Engineer: The target is the lumazine-binding domain protein from Mycobacteriaceae.

Target sequence: MGKISSCLTAFTAIALMGGSFTAPAGAEPAPADLAGASEAVQTYISATNNVDVRLMRATVCGRLAAATSAGTDEQVRQVMQSQRDLIGLAHLEVLHPVELGSPPGQVDLLAQLTSEHHPQDPGGNGINLVYHTEKVNGSWKVCQARNEGHLDEP

Starting minibinder: MKKLIIEEVEDDDEEPEEESFFDTEILPSLGKSYGLDAYIYVDEDGNVEVKLIKYKKFDKKLTEEQKEFREKLYKVMLLTFKFFGEALLKSQ

This is the structural model for those sequences.
Amino acid sequence: MGKISSCLTAFTAIALMGGSFTAPAGAEPAPADLAGASEAVQTYISATNNVDVRLMRATVCGRLAAATSAGTDEQVRQVMQSQRDLIGLAHLEVLHPVELGSPPGQVDLLAQLTSEHHPQDPGGNGINLVYHTEKVNGSWKVCQARNEGHLDEP
Amino acid sequence: MKKLIIEEVEDDDEEPEEESFFDTEILPSLGKSYGLDAYIYVDEDGNVEVKLIKYKKFDKKLTEEQKEFREKLYKVMLLTFKFFGEALLKSQ
Repeated sequence: MGKISSCLTAFTAIALMGGSFTAPAGAEPAPADLAGASEAVQTYISATNNVDVRLMRATVCGRLAAATSAGTDEQVRQVMQSQRDLIGLAHLEVLHPVELGSPPGQVDLLAQLTSEHHPQDPGGNGINLVYHTEKVNGSWKVCQARNEGHLDEP
Repeated sequence: MKKLIIEEVEDDDEEPEEESFFDTEILPSLGKSYGLDAYIYVDEDGNVEVKLIKYKKFDKKLTEEQKEFREKLYKVMLLTFKFFGEALLKSQ
């Protein structure tokens, strides 16, 4: 079977050195940052579902803030309502952080989006999104979203 | 005089491009899954261009129900990007 001693002379010492996950070594977000980022993304989806312009503007930054700052509250509401009417209630399952090594105060989250009226993913690519979040003046906000599949295509 | 230009394109075989300035994250992401892209940009004269692209090669990947949804999605994307294009034009 797999040898415990595949770590050999360093059963204990390799266990110390062998935290063994060099890929995420030292780059994983702090638990509080992960929690804040996750809450921000869920708040963003809640604002979408409720067509809550005030909450939407309060929870976004960066490119998303630029998009939602255009126009009056009523104009933004009409756009949000049109999206809501199209897809129905959305549900977002936050999976895990990505882009390890981000600076403190920035977290990228992989998440999976479903909605009441969205058919199955037609292209074999899921509605998998990466949310870029940042801590802004003590509050975590959602600054950008991108489709996971299109970023790695040659 | 600054203008809002809206371009609707079909049969474009180009790959989806980088994120646009006014991405609304859900609609653009859904669009890409159905073979739709949308962009907003401002040229150096302050004109605003909104471009929507339908990639016809996706037709063979979609069921009839999905094609029906795509048409609804396209209309909402056009409405949304036209709105943001008009707002951006006024801010110039």

Analyst: All structures and binding effects discussed here are predictions, not measurements.

Engineer: What does P to R at position 28, in the binder's first helix, do?

Analyst: It is predicted to be beneficial, and this design becomes the incumbent. Proline has no stable target contact, and arginine only grazes target N147. Elsewhere, binder E15 and F22 gain contacts with target L151 and L64 respectively, while binder L62 leaves target P122. Removing a proline may let the helix form more regularly.

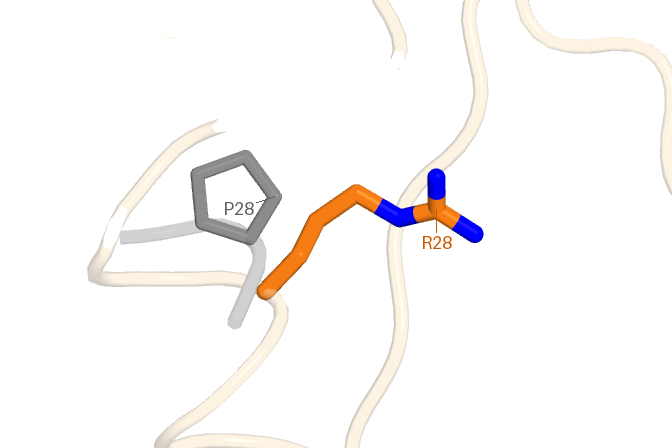
P to R at position 28, old side chain gray and new orange, with no target residue near enough to appear in blue. The close-ups each come from a single predicted structure, whose polar contacts are dashed; the text counts only contacts that most of the models share.

Engineer: With R28 in place, what about I to A at position 26?

Analyst: That is predicted to be strongly deleterious, so I26 stays. From the first helix, isoleucine rests against target Q83 and L113, whereas alanine meets target L129. Binder D23 gains contacts and E15 and F21 lose some, but the likeliest cause is that a methyl group leaves this site underfilled.

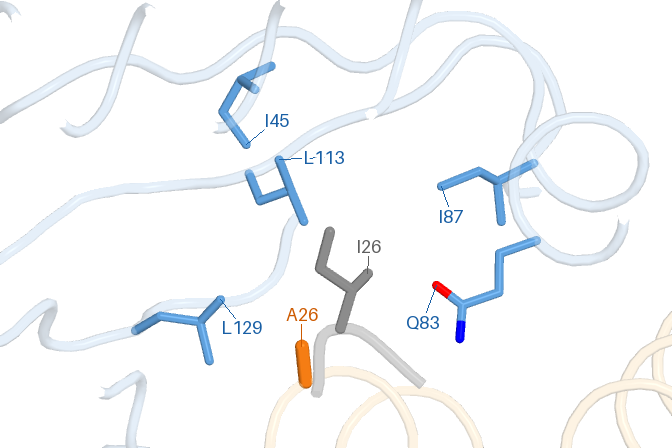
I to A at position 26, with target I45, Q83, I87, L113 and L129.

Engineer: And F to W at position 58, in the second helix?

Analyst: The prediction is neutral, and the incumbent stands. Either ring lies against target L151, D152 and P154, so the larger one finds no new partner.

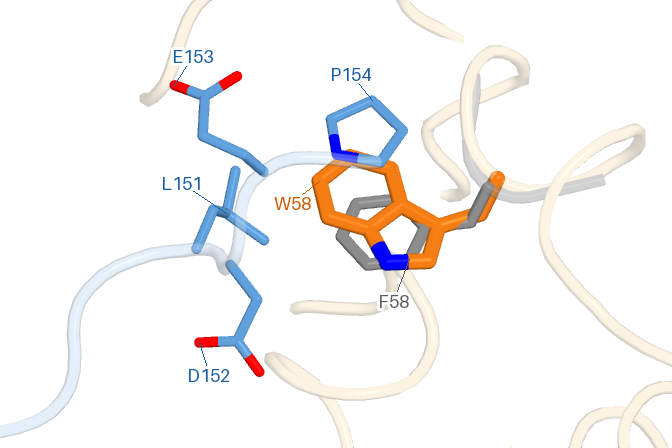
F to W at position 58, beside target L151 through P154.

Engineer: How does L to M at position 73, in the third helix, fare?

Analyst: It is predicted to be harmless, but is not kept. Both hydrophobic side chains contact target L86, apparently to similar effect.

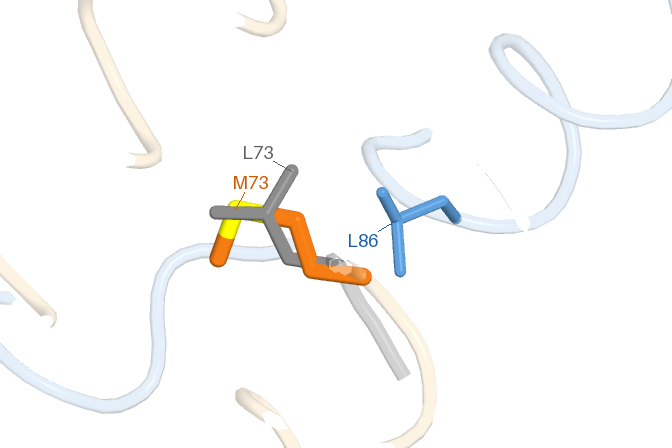
L to M at position 73, with target L86.

Engineer: What about Y to M at position 34, in the first helix?

Analyst: This substitution is predicted to be neutral, so Y34 remains. Tyrosine leans on target H118 and hydrogen bonds to it and to the backbone of target Q120. Methionine instead touches target P119, and that nonpolar contact may offset the lost bonds.

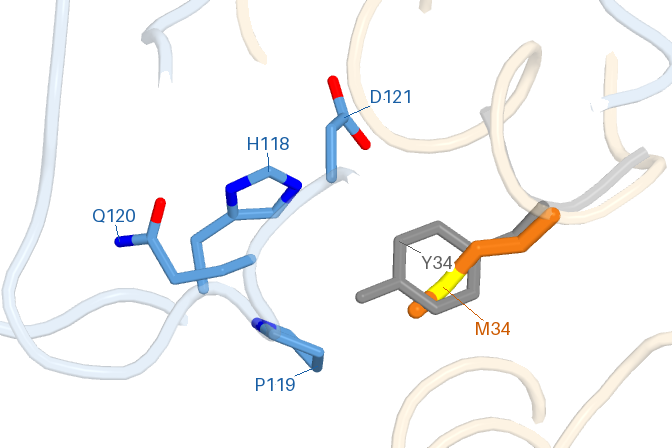
Y to M at position 34, near target H118 through D121.

Engineer: And Q to E at position 66, in the third helix?

Analyst: A neutral effect is predicted, leaving the incumbent unchanged. Both residues sit against target Q120, with the hydrogen bond moving from its backbone to its side chain. The added charge seems to offer little.

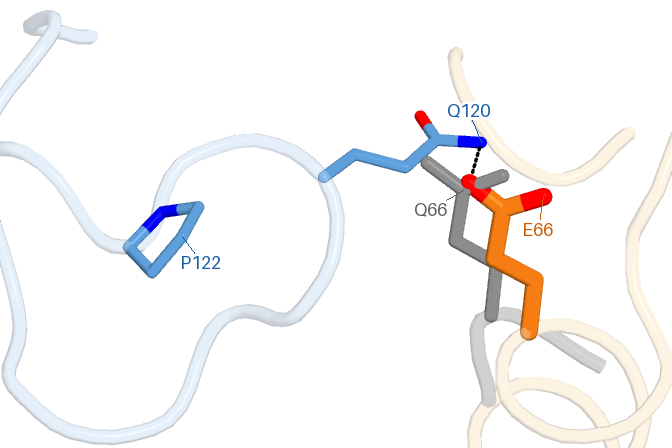
Q to E at position 66, with target Q120 and P122.

Engineer: What happens with I to F at position 26?

Analyst: It is predicted to be harmful, and I26 is retained. Phenylalanine keeps target L113 but trades target Q83 for I87 and I127. The binder shifts, and its E15 and F22 lose their contacts with target L151 and L64. Taken with alanine, this suggests a site suited to a medium-sized side chain.

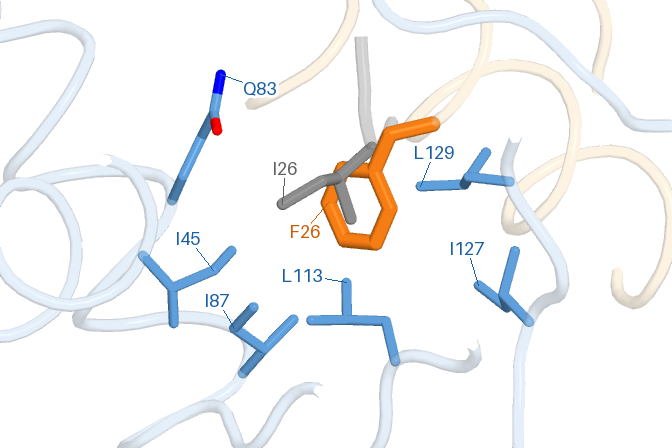
I to F at position 26, among target I45, Q83, I87, L113, I127 and L129.

Engineer: How about F to S at position 21, in a loop, together with Y to Q at position 34?

Analyst: The pair is predicted to be deleterious and is dropped. Binder F21 lies against target R63 and hydrogen bonds to it through its own backbone, while serine hardly reaches it. Glutamine gives up tyrosine's bonds to target H118 and Q120 and only brushes P119. Lost packing at either site could be responsible.

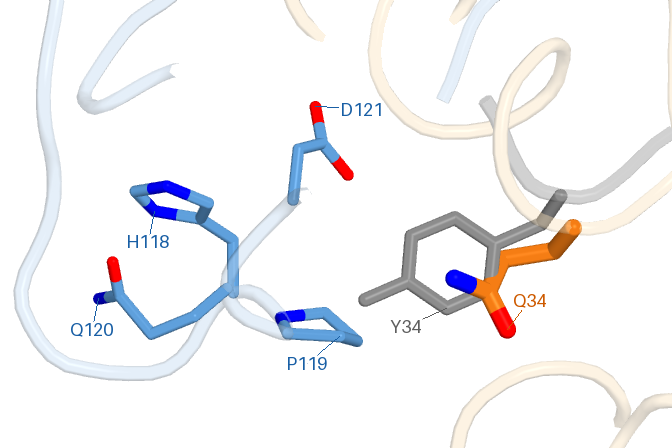
Y to Q at position 34, with target H118 through D121.

Engineer: What about D to G at position 23, in that loop, with S to A at position 29, in the first helix?

Analyst: Together they are predicted to be helpful, and both enter the incumbent. Aspartate only skims target A145 and R146, whereas the glycine backbone hydrogen bonds to target Y44. Alanine, like serine, contacts target I127. Binder E19 gains a salt bridge to target R63, and binder S20 a bond to the backbone of target A145, though binder E15 and F21 lose hydrogen bonds. Glycine may ease the loop's turn, and alanine may favor the helix and its nonpolar neighbor, but neither can be credited separately.

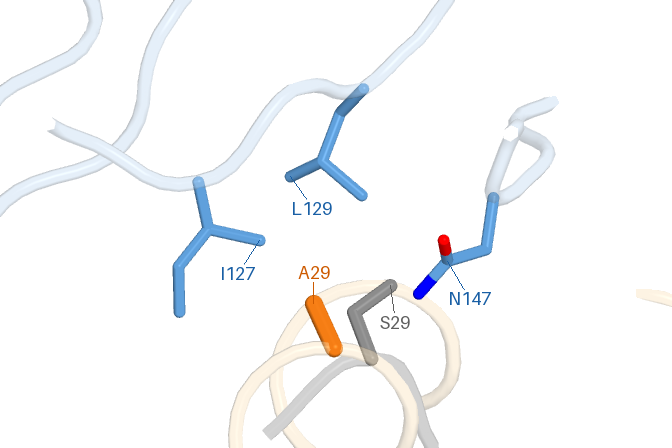
S to A at position 29, with target I127, L129 and N147.

Engineer: On that design, what does K to I at position 61 do?

Analyst: It is predicted to be harmless and is not carried forward. Neither residue holds a consistent target contact from this second-helix position in this comparison, which may be why.

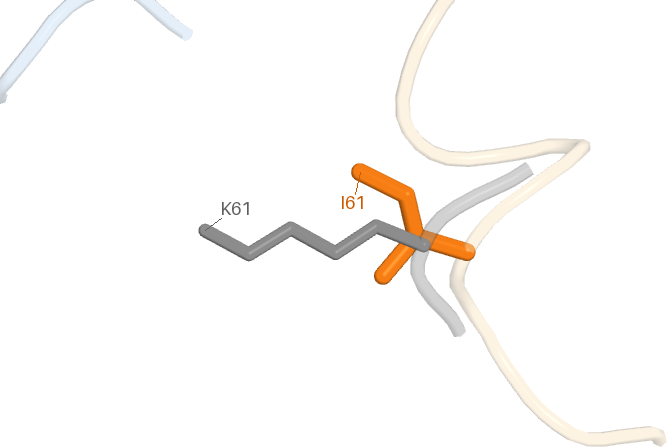
K to I at position 61, with no target residue close enough to draw.

Engineer: And L to T at position 30, in the first helix?

Analyst: This one is predicted to be very harmful, so L30 stays. Leucine nestles against target I87 and H118. Threonine has no lasting contact, and the binder adopts a different pose. A shorter, polar side chain, less suited to a helix, probably cannot replace that hydrophobic anchor.

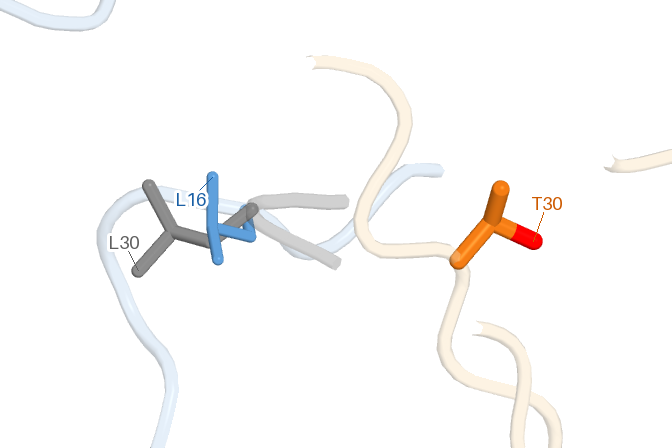
L to T at position 30, with the old binder laid onto the new pose and target L16 drawn.

Engineer: What about F to N at position 84, in the third helix?

Analyst: The substitution is predicted to be beneficial, and N84 joins the incumbent. Phenylalanine presses on target A67, which asparagine scarcely meets, so the local contacts do not explain the gain. Farther away, binder E18 picks up target R146 and N147, and binder S20 picks up target Q144, while binder F21, F22 and G23 lose contacts. Removing the ring may let that loop settle differently.

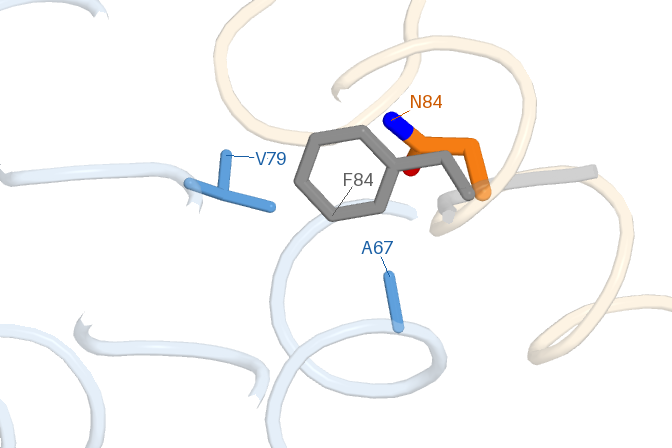
F to N at position 84, with target A67 and V79.

Engineer: How does K to F at position 57, in the second helix, compare?

Analyst: It is predicted to be neutral, and K57 remains. Lysine's aliphatic stem may already do what the ring does, since both contact target P154.

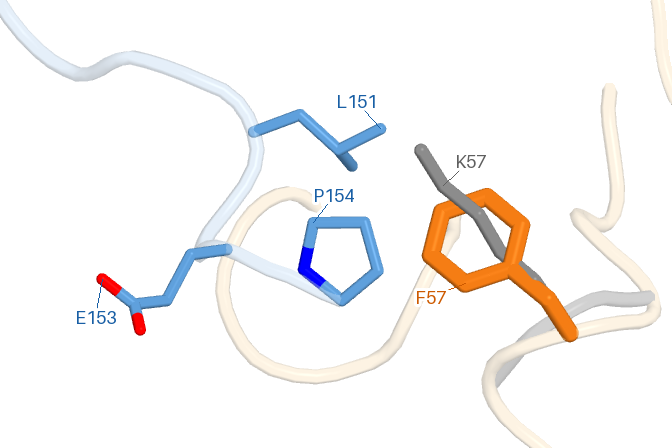
K to F at position 57, near target L151, E153 and P154.

Engineer: And K to Y at position 32, in the first helix?

Analyst: That change is predicted to be harmless, without displacing the incumbent. Both residues contact target H150 and L151 and pair backbone to backbone with target D152. Tyrosine adds target G149 and a hydrogen bond to target N147, but binder E18 loses target R146 and N147, and binder I26 loses target I87. The gains and losses may cancel.

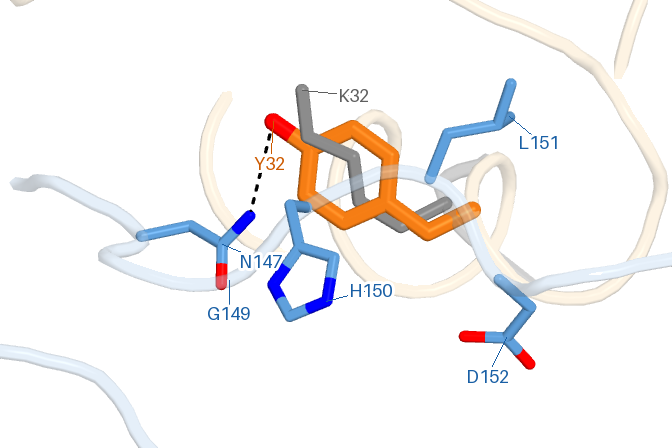
K to Y at position 32, with target N147 and G149 through D152.

Engineer: What does E to Q at position 86, in the third helix, do?

Analyst: The predicted effect is neutral, so E86 stays. Glutamate only grazes target Q75 and glutamine has no stable partner, suggesting that this charge matters little.

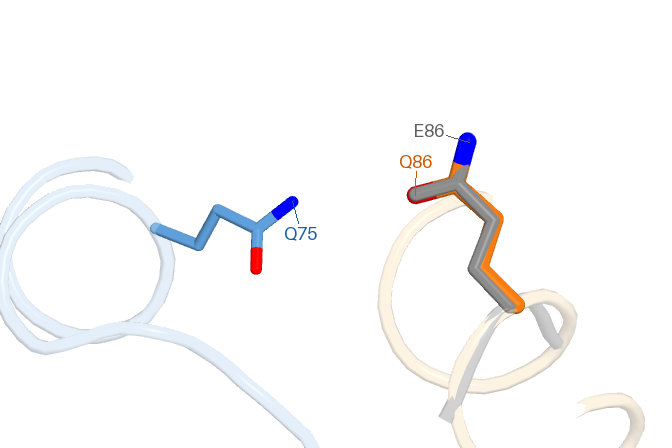
E to Q at position 86, with target Q75.

Engineer: Which design is best overall?

Analyst: The one carrying R28, G23, A29 and N84. Together these substitutions are predicted to be strongly beneficial relative to the start, and the interface is modelled with confidence.

Its sequence: MKKLIIEEVEDDDEEPEEESFFGTEILRALGKSYGLDAYIYVDEDGNVEVKLIKYKKFDKKLTEEQKEFREKLYKVMLLTFKFNGEALLKSQ

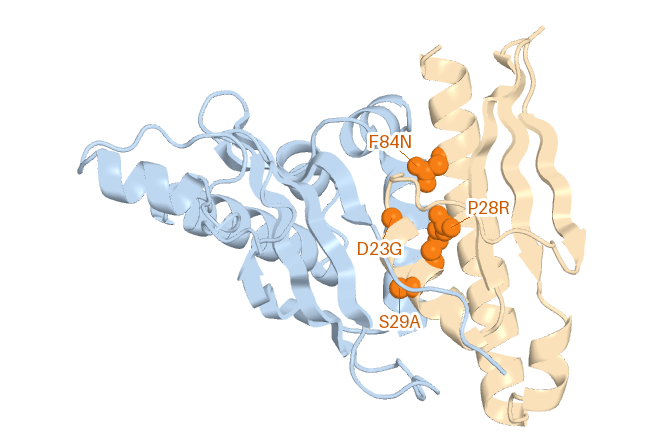
The final complex, target pale blue and binder pale orange, with side chains that differ from the start as orange spheres.

Engineer: What does this target want from a binder?

Analyst: The predictions favor medium-sized hydrophobic side chains on the first helix: binder I26 against target Q83, I87 and L113, and binder L30 against target H118 and I127 in the final model. Binder E25 hydrogen bonds to target Y44 and Y131, and the binder's aromatic F22 and F83 cover the surface around target V76 and V79, although no substitution tests those three.

They also favor binder arginine over proline at 28, glycine at 23 paired with alanine at 29, and asparagine over phenylalanine at 84, possibly for effects on the binder's shape. Larger aromatics at 32, 57 and 58 bring no predicted advantage, and 61, 66, 73 and 86 tolerate the changes tried. Position 34 accepts methionine, but glutamine there combined with serine at 21 is disfavored. Above all, the predictions argue against a tiny or bulky residue at 26 and a short polar one at 30.